# Tuning a minibinder against Myosin-3

The target was a protein annotated as Myosin-3 from Helicobacter pylori, or possibly one domain of it. Its binding site was largely helical, with leucines and tyrosines lying alongside charged side chains.

Target sequence: MEVKDRLNFNFVATTHSAMDLIASVLSDSKYYLESLYNRASQELSDKRSDKGEKLAELFDLLFEYIKDSKFERLKEPSAYDHSCKTLYPEQNTSQKMRRVVLRGYMYDKKIACYTIVDMGS

The starting binder had 72 residues in four helices: QSLREVIESALRLIESSGEDDDIFRLLLELAIAVAARAPSDPEKRRKIERAFSEFSPEIGRIFRRFVRAANQ

The two are predicted to dock like this:
Amino acid sequence: MEVKDRLNFNFVATTHSAMDLIASVLSDSKYYLESLYNRASQELSDKRSDKGEKLAELFDLLFEYIKDSKFERLKEPSAYDHSCKTLYPEQNTSQKMRRVVLRGYMYDKKIACYTIVDMGS
Amino acid sequence: QSLREVIESALRLIESSGEDDDIFRLLLELAIAVAARAPSDPEKRRKIERAFSEFSPEIGRIFRRFVRAANQ
């Protein structure tokens, strides 16, 4: 289900079933955490944006409190591996990893969001 | 005061935000979801509220009101 369809659902539900709206939002943490992660990634890779680090901090904070047992945080990698993607698409993955920018996570035993790493070049 | 009133306030904010402010809408919906599951520790609740407020004071206020209503 696309983000646009989620927003349209929320608007349609507003006048008649406020409690159904709350129940829908509470039951779909997979969608909202993934959406927050992906938006943080977009803002972190935009050099003109100052929102990426704050969104990433919000994600880290919220992952602790609204996740269920299907959510598992990826371990911090010591080197670029199959669980990673580069902060900027042009970066060279054969170089030494400079830093982990945002740790990814698994949902239901599959990678949902890759760990974002800065390779420094 | 009531959960319904808080929800109606949040929905009016969504309606007034315009279609090009999808970060605002995502964060508002997320604040509602988190508030319903807010931790019992007051320090952790304040930390979450502060994080939302840094994006929008309105979202921070909705979070706080929702937490109060959910803990009734």

All structures and outcomes here were computed rather than measured, and real binding may differ. Each round modified the parent sequence, meaning the best design so far. Residues belong to the binder unless marked as the target's.

## The middle of helix 2

In round 1, the sequence containing p.Leu30Glu and p.Ala33Leu was predicted to bind far more loosely than the parent sequence. Leu30 had rested against target Leu36 and Leu62, and Ala33 against target Val25, but the variant could not be placed reliably. Burying a carboxylate among leucines is usually costly, although crowding at position 33 may also have contributed.

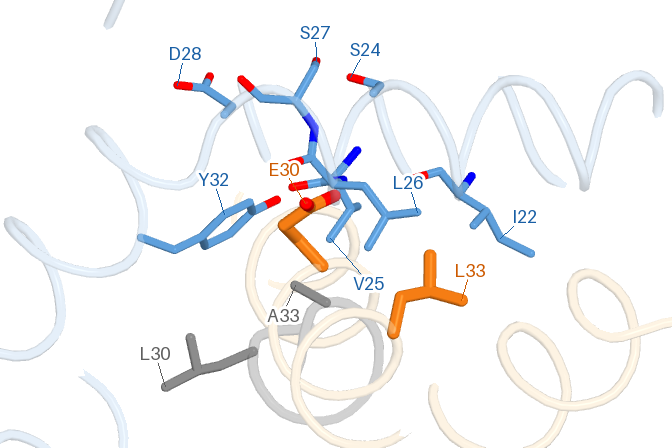
Mutations p.Leu30Glu and p.Ala33Leu are overlaid on the earlier pose near target Val25, Leu26 and Tyr32, with old side chains gray, new ones orange and target residues blue. These views use one predicted model apiece and draw its polar contacts as dashes; only those that persist from model to model count as bonds in the text.

In round 2, the binder carrying p.Ile32Trp was expected to bind much less strongly. Ile32 had made no consistent target contact, yet tryptophan left the complex without a dependable arrangement. Lost contacts could not explain this; perhaps the large indole ring did not fit.

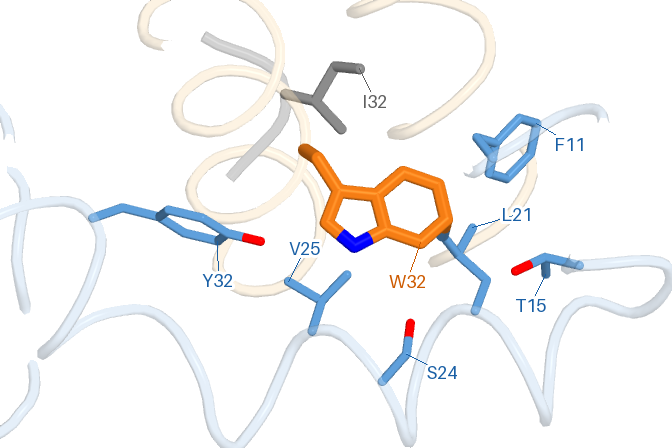
Mutation p.Ile32Trp is shown with target Phe11, Leu21 and Val25.

In round 3, the predicted affinity conferred by p.Glu29Arg far exceeded that of the parent sequence. Glu29 had lain against target Leu7 and Tyr32, whereas arginine met target Asp20. The binder shifted, bringing Leu11 onto target Ala18 and Phe55 onto target Leu58, while Leu3 and Arg37 lost their packing against target Ile22 and Leu26, respectively. A long, positive side chain plausibly suited this mixed acidic and nonpolar surface better. The mutation was carried forward.

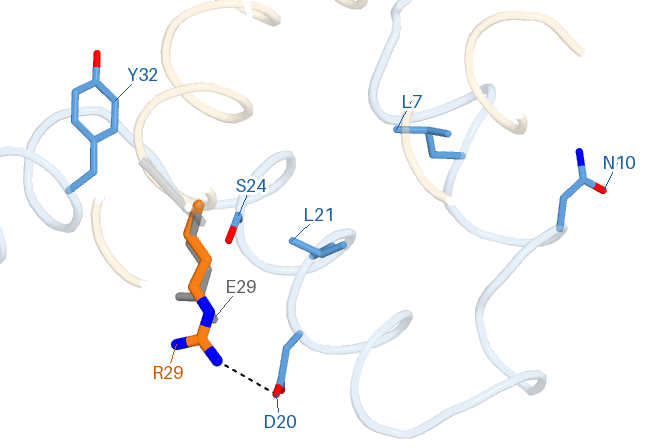
Mutation p.Glu29Arg is shown with target Leu7, Asp20 and Tyr32.

## Around target Leu55 and Leu58

Taken on its own in round 4, p.Phe55Asp appeared to disfavor binding heavily in the model. Phe55, on helix 3, had covered target Lys54, Leu55 and Leu58; with aspartate, no convincing complex emerged. Any attraction to the lysine probably could not repay the loss of an aromatic ring against two leucines.

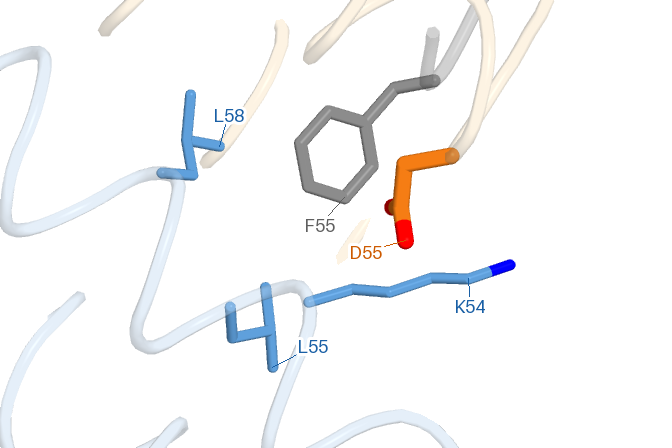
Mutation p.Phe55Asp is shown with target Lys54, Leu55 and Leu58.

Round 5 combined p.Leu27Tyr and p.Phe55Gly, which greatly worsened predicted binding. Leu27, on helix 2, had shared target Leu55 with Phe55, and the variant's placement became uncertain. Glycine removed the ring and may have loosened helix 3, while tyrosine added bulk and a hydroxyl. Their effects could not be separated.

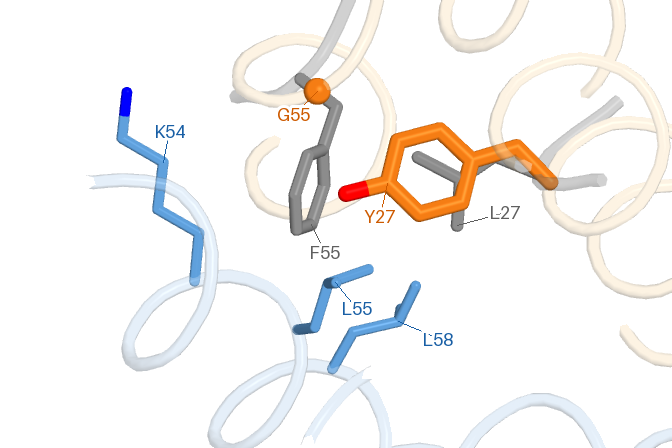
Mutations p.Leu27Tyr and p.Phe55Gly are shown with target Lys54, Leu55 and Leu58.

## Around target Val25 and Tyr32

Introduced into the parent sequence in round 6, p.Ala10Lys and p.Ile32Leu produced a large loss in computed binding. Ala10, on helix 1, had grazed target Leu21, but lysine found no lasting partner. Ile32 had brushed target Leu21 and Val25, while leucine reached only the valine. The binder moved and Asp22 lost its salt bridge to target Arg39, so the cost may have been indirect.

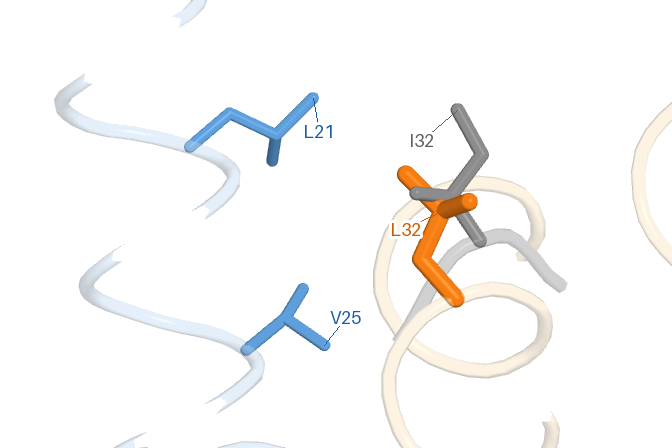
Mutation p.Ile32Leu is shown with target Leu21 and Val25.

In round 7, the sequence containing p.Ala33Arg and p.Arg37Pro was modelled as binding far more loosely. Ala33 had sat against target Tyr32, whereas arginine only skimmed target Val25 and Ser29 in a shifted pose. Arg37 had hydrogen-bonded to the backbone of target Val25 and Ser27. Proline, which cannot donate such bonds, made no stable contact and may also have distorted helix 2. Either mutation could have been responsible.

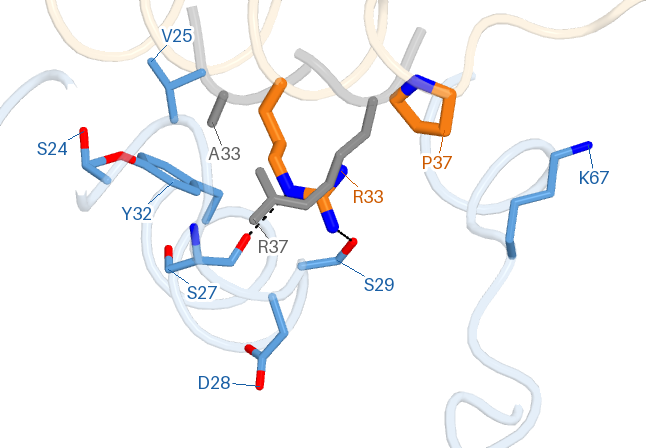
Mutations p.Ala33Arg and p.Arg37Pro are shown with target Val25, Ser27, Ser29 and Tyr32.

With p.Leu30Lys in round 8, the binder was predicted to bind much less strongly. Leu30 had nestled among target Tyr32, Leu36 and Leu62, and lysine left no trustworthy pose. Read alongside round 1, this single mutation suggested that the patch preferred a nonpolar side chain to either charge.

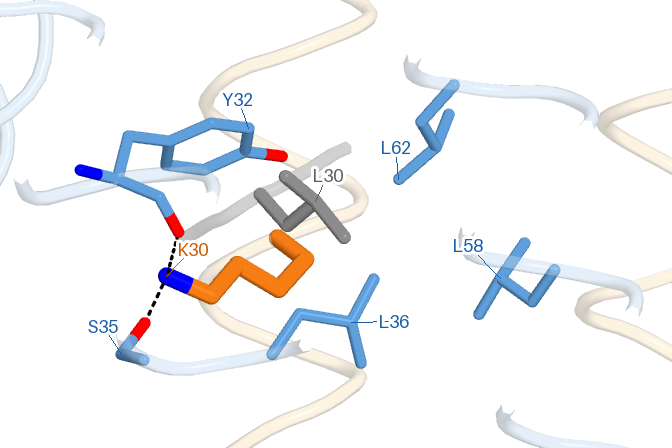
Mutation p.Leu30Lys is shown with target Tyr32, Leu36 and Leu62.

In round 9, the computed affinity conferred by p.Phe66Ile trailed far behind that of the parent sequence. From helix 4, Phe66 had reached target Val3 and Val25, but isoleucine held neither. The binder shifted and lost the salt bridge from Asp22 to target Arg39. Reach and shape apparently mattered here as well as hydrophobicity.

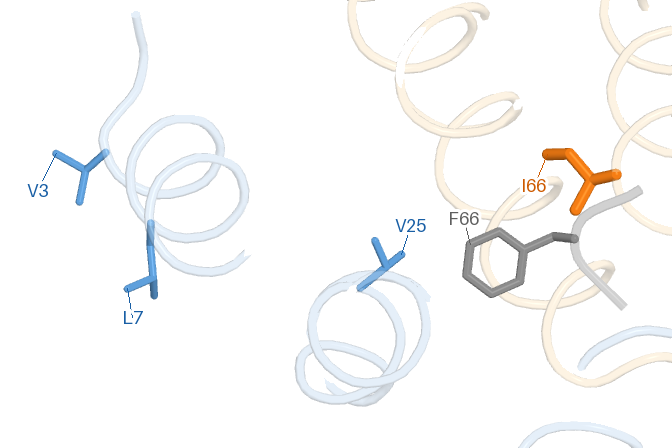
Mutation p.Phe66Ile is shown with target Val3, Leu7 and Val25.

Taken alone in round 10, p.Val34Met appeared strongly unfavorable for predicted binding. Val34, on helix 2, had touched target Tyr32 and Leu62; methionine kept only the leucine. Ile32 and Phe52 gained contacts, but Ile23, Leu26 and Leu27 all lost some. The longer side chain may have disturbed how helix 2 sat on the target.

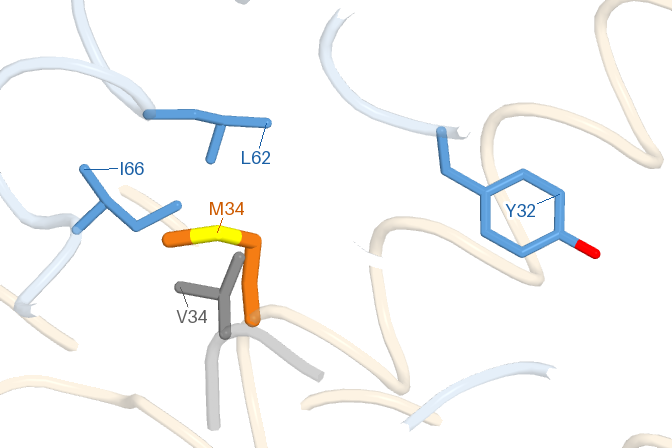
Mutation p.Val34Met is shown with target Tyr32, Leu62 and Ile66.

## From target Arg39 to Tyr65

Round 11 brought p.Ile23Tyr, which sharply worsened modelled binding. Early in helix 2, Ile23 had contacted target Arg39, Glu43 and Lys51, whereas tyrosine met target Arg39 and Leu55. The binder repositioned, gaining contacts with target Phe9 and Ile66 but losing the Asp22 salt bridge. The ring was perhaps too bulky for the previous arrangement.

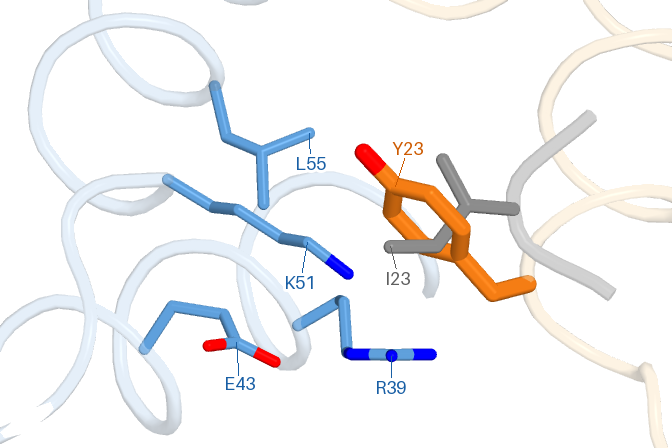
Mutation p.Ile23Tyr is shown with target Arg39, Glu43, Lys51 and Leu55.

Introduced together in round 12, p.Ile48Phe and p.Ala70Ser produced a large predicted loss in binding. On helix 3, phenylalanine kept the contacts of Ile48 with target Leu61, Leu62 and Tyr65 and added target Leu58. However, Phe55 lost that same leucine and Val34 lost target Leu62, suggesting competition for space. On helix 4, serine lacked the faint contacts of Ala70 with target Val3 and Arg6, so it may have shared the blame.

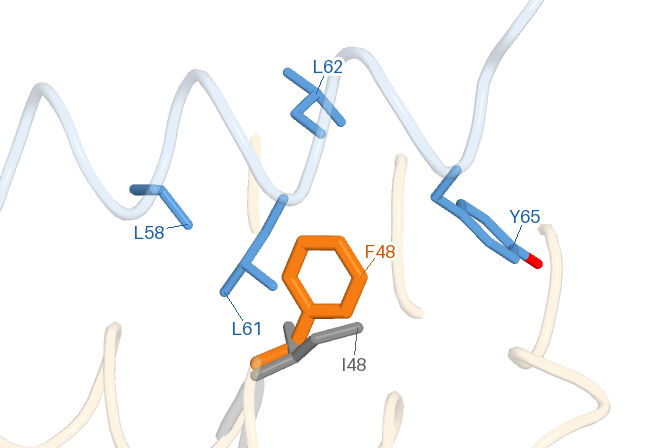
Mutation p.Ile48Phe is shown with target Leu58, Leu61, Leu62 and Tyr65, the old binder overlaid on the new pose.

In round 13, the sequence containing p.Ile23Leu and p.Val34Ala was predicted to bind more tightly. Leu23 retained target Arg39 and Lys51 but let go of target Glu43, and Ala34 only brushed target Leu62 and Ile66. Ile32, Ala33 and Arg37 gained packing against target Leu21, Ile66 and Leu26, respectively, while Leu26, Leu27 and Phe55 gave some up. Helix 2 may have settled more comfortably, though neither mutation could be credited alone. Both joined p.Glu29Arg in the parent sequence.

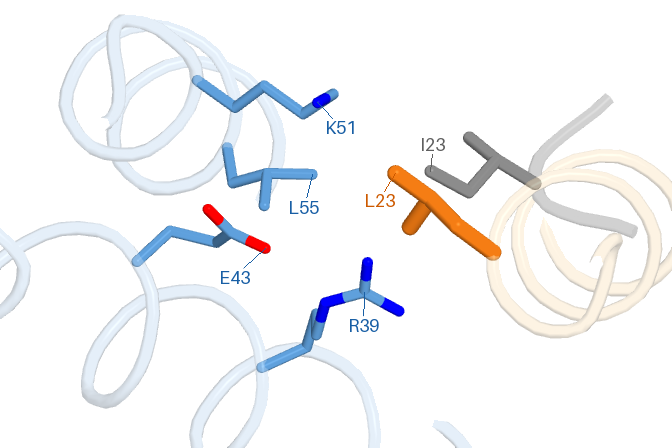
Mutation p.Ile23Leu is shown with target Arg39, Glu43 and Lys51.

With p.Pro39Ile and p.Lys47Arg in round 14, the binder was expected to bind much less strongly. Loop position 39 still touched target Tyr65, and position 47, on helix 3, still touched target Leu61. Arg37 lost its hydrogen bond to the backbone of target Val25, but contacts otherwise explained little. Removing proline may have relaxed the loop just beyond Arg37.

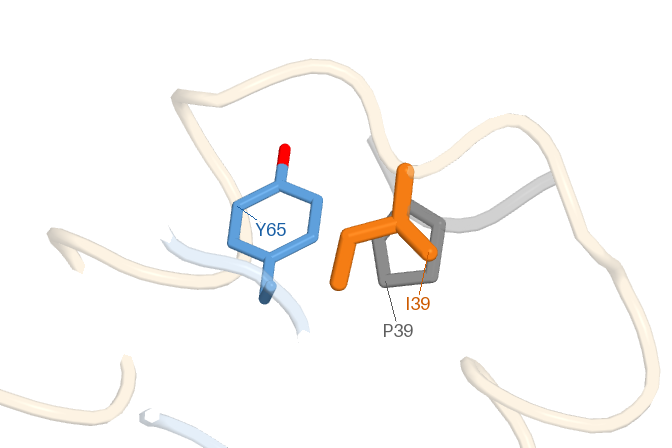
Mutation p.Pro39Ile is shown with target Tyr65.

## Helix 1 and target Ser17

In round 15, the predicted affinity conferred by p.Leu11Glu trailed that of the parent sequence. Like leucine, glutamate lay against target Ser17 and Ala18. Ile48 gained target Leu61, but Arg29 lost target Leu21 and Val25, and Arg37 lost its hydrogen bond to the backbone of target Leu26. These small, neutral neighbors of position 11 probably offered a charge little compensation for shedding water.

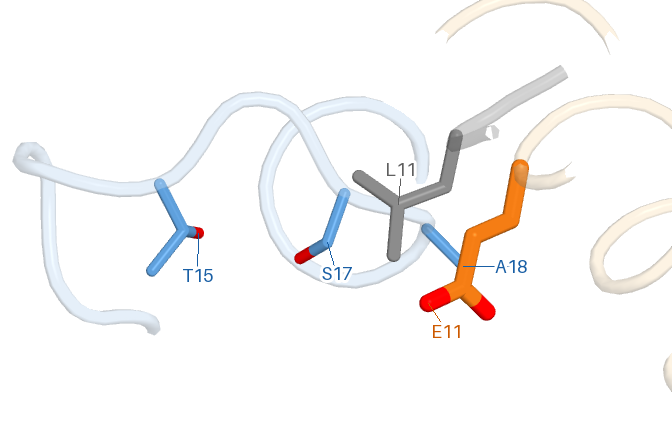
Mutation p.Leu11Glu is shown with target Thr15, Ser17 and Ala18.

Taken together in round 16, p.Leu11Glu and p.Ser16Ala appeared to disfavor computed binding severely. Glu11 hydrogen-bonded to target Ser17, but Arg37 lost hydrogen bonds to target Ser29 and the backbone of target Val25 and Tyr65. The steeper fall than in round 15 implicated p.Ser16Ala in this background, presumably indirectly, since neither residue at position 16 consistently touched the target.

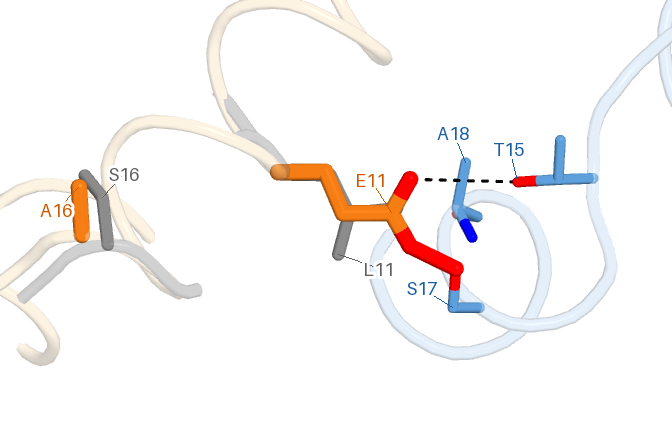
Mutations p.Leu11Glu and p.Ser16Ala are shown with target Thr15, Ser17 and Ala18.

## The whole interface

The best design carried p.Ile23Leu, p.Glu29Arg and p.Val34Ala. Its interface was confidently modelled, and its predicted binding was far better than that of the starting binder.

Final sequence: QSLREVIESALRLIESSGEDDDLFRLLLRLAIAAAARAPSDPEKRRKIERAFSEFSPEIGRIFRRFVRAANQ

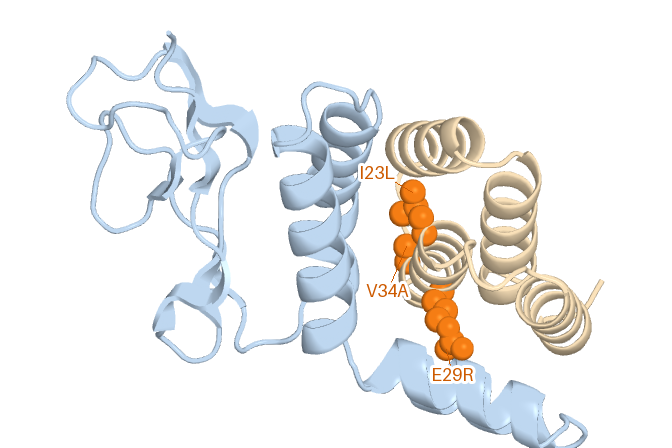
The final complex is shown with the target pale blue, the binder pale orange and the mutated side chains as orange spheres.

The predictions favored a close-fitting nonpolar face: Leu30 against target Tyr32, Leu36 and Leu62, Phe55 against target Lys54 and Leu55, and Phe66 against target Leu7 and Ile22. Leu11, Ile48 and Phe52 extended that face. They also favored arginine at position 29, which finally lay along target Leu21 and Val25 and hydrogen-bonded to target Tyr32, so its value probably went beyond the earlier contact with target Asp20. Arg37 supplied hydrogen bonds to the target's backbone, and leucine at position 23 was favored together with a small alanine at 34.

The predictions argued against charge at position 30, acidic residues at 11 and 55, extra bulk at 23, 32 and 34, and replacing the ring at 66 with a shorter, branched side chain.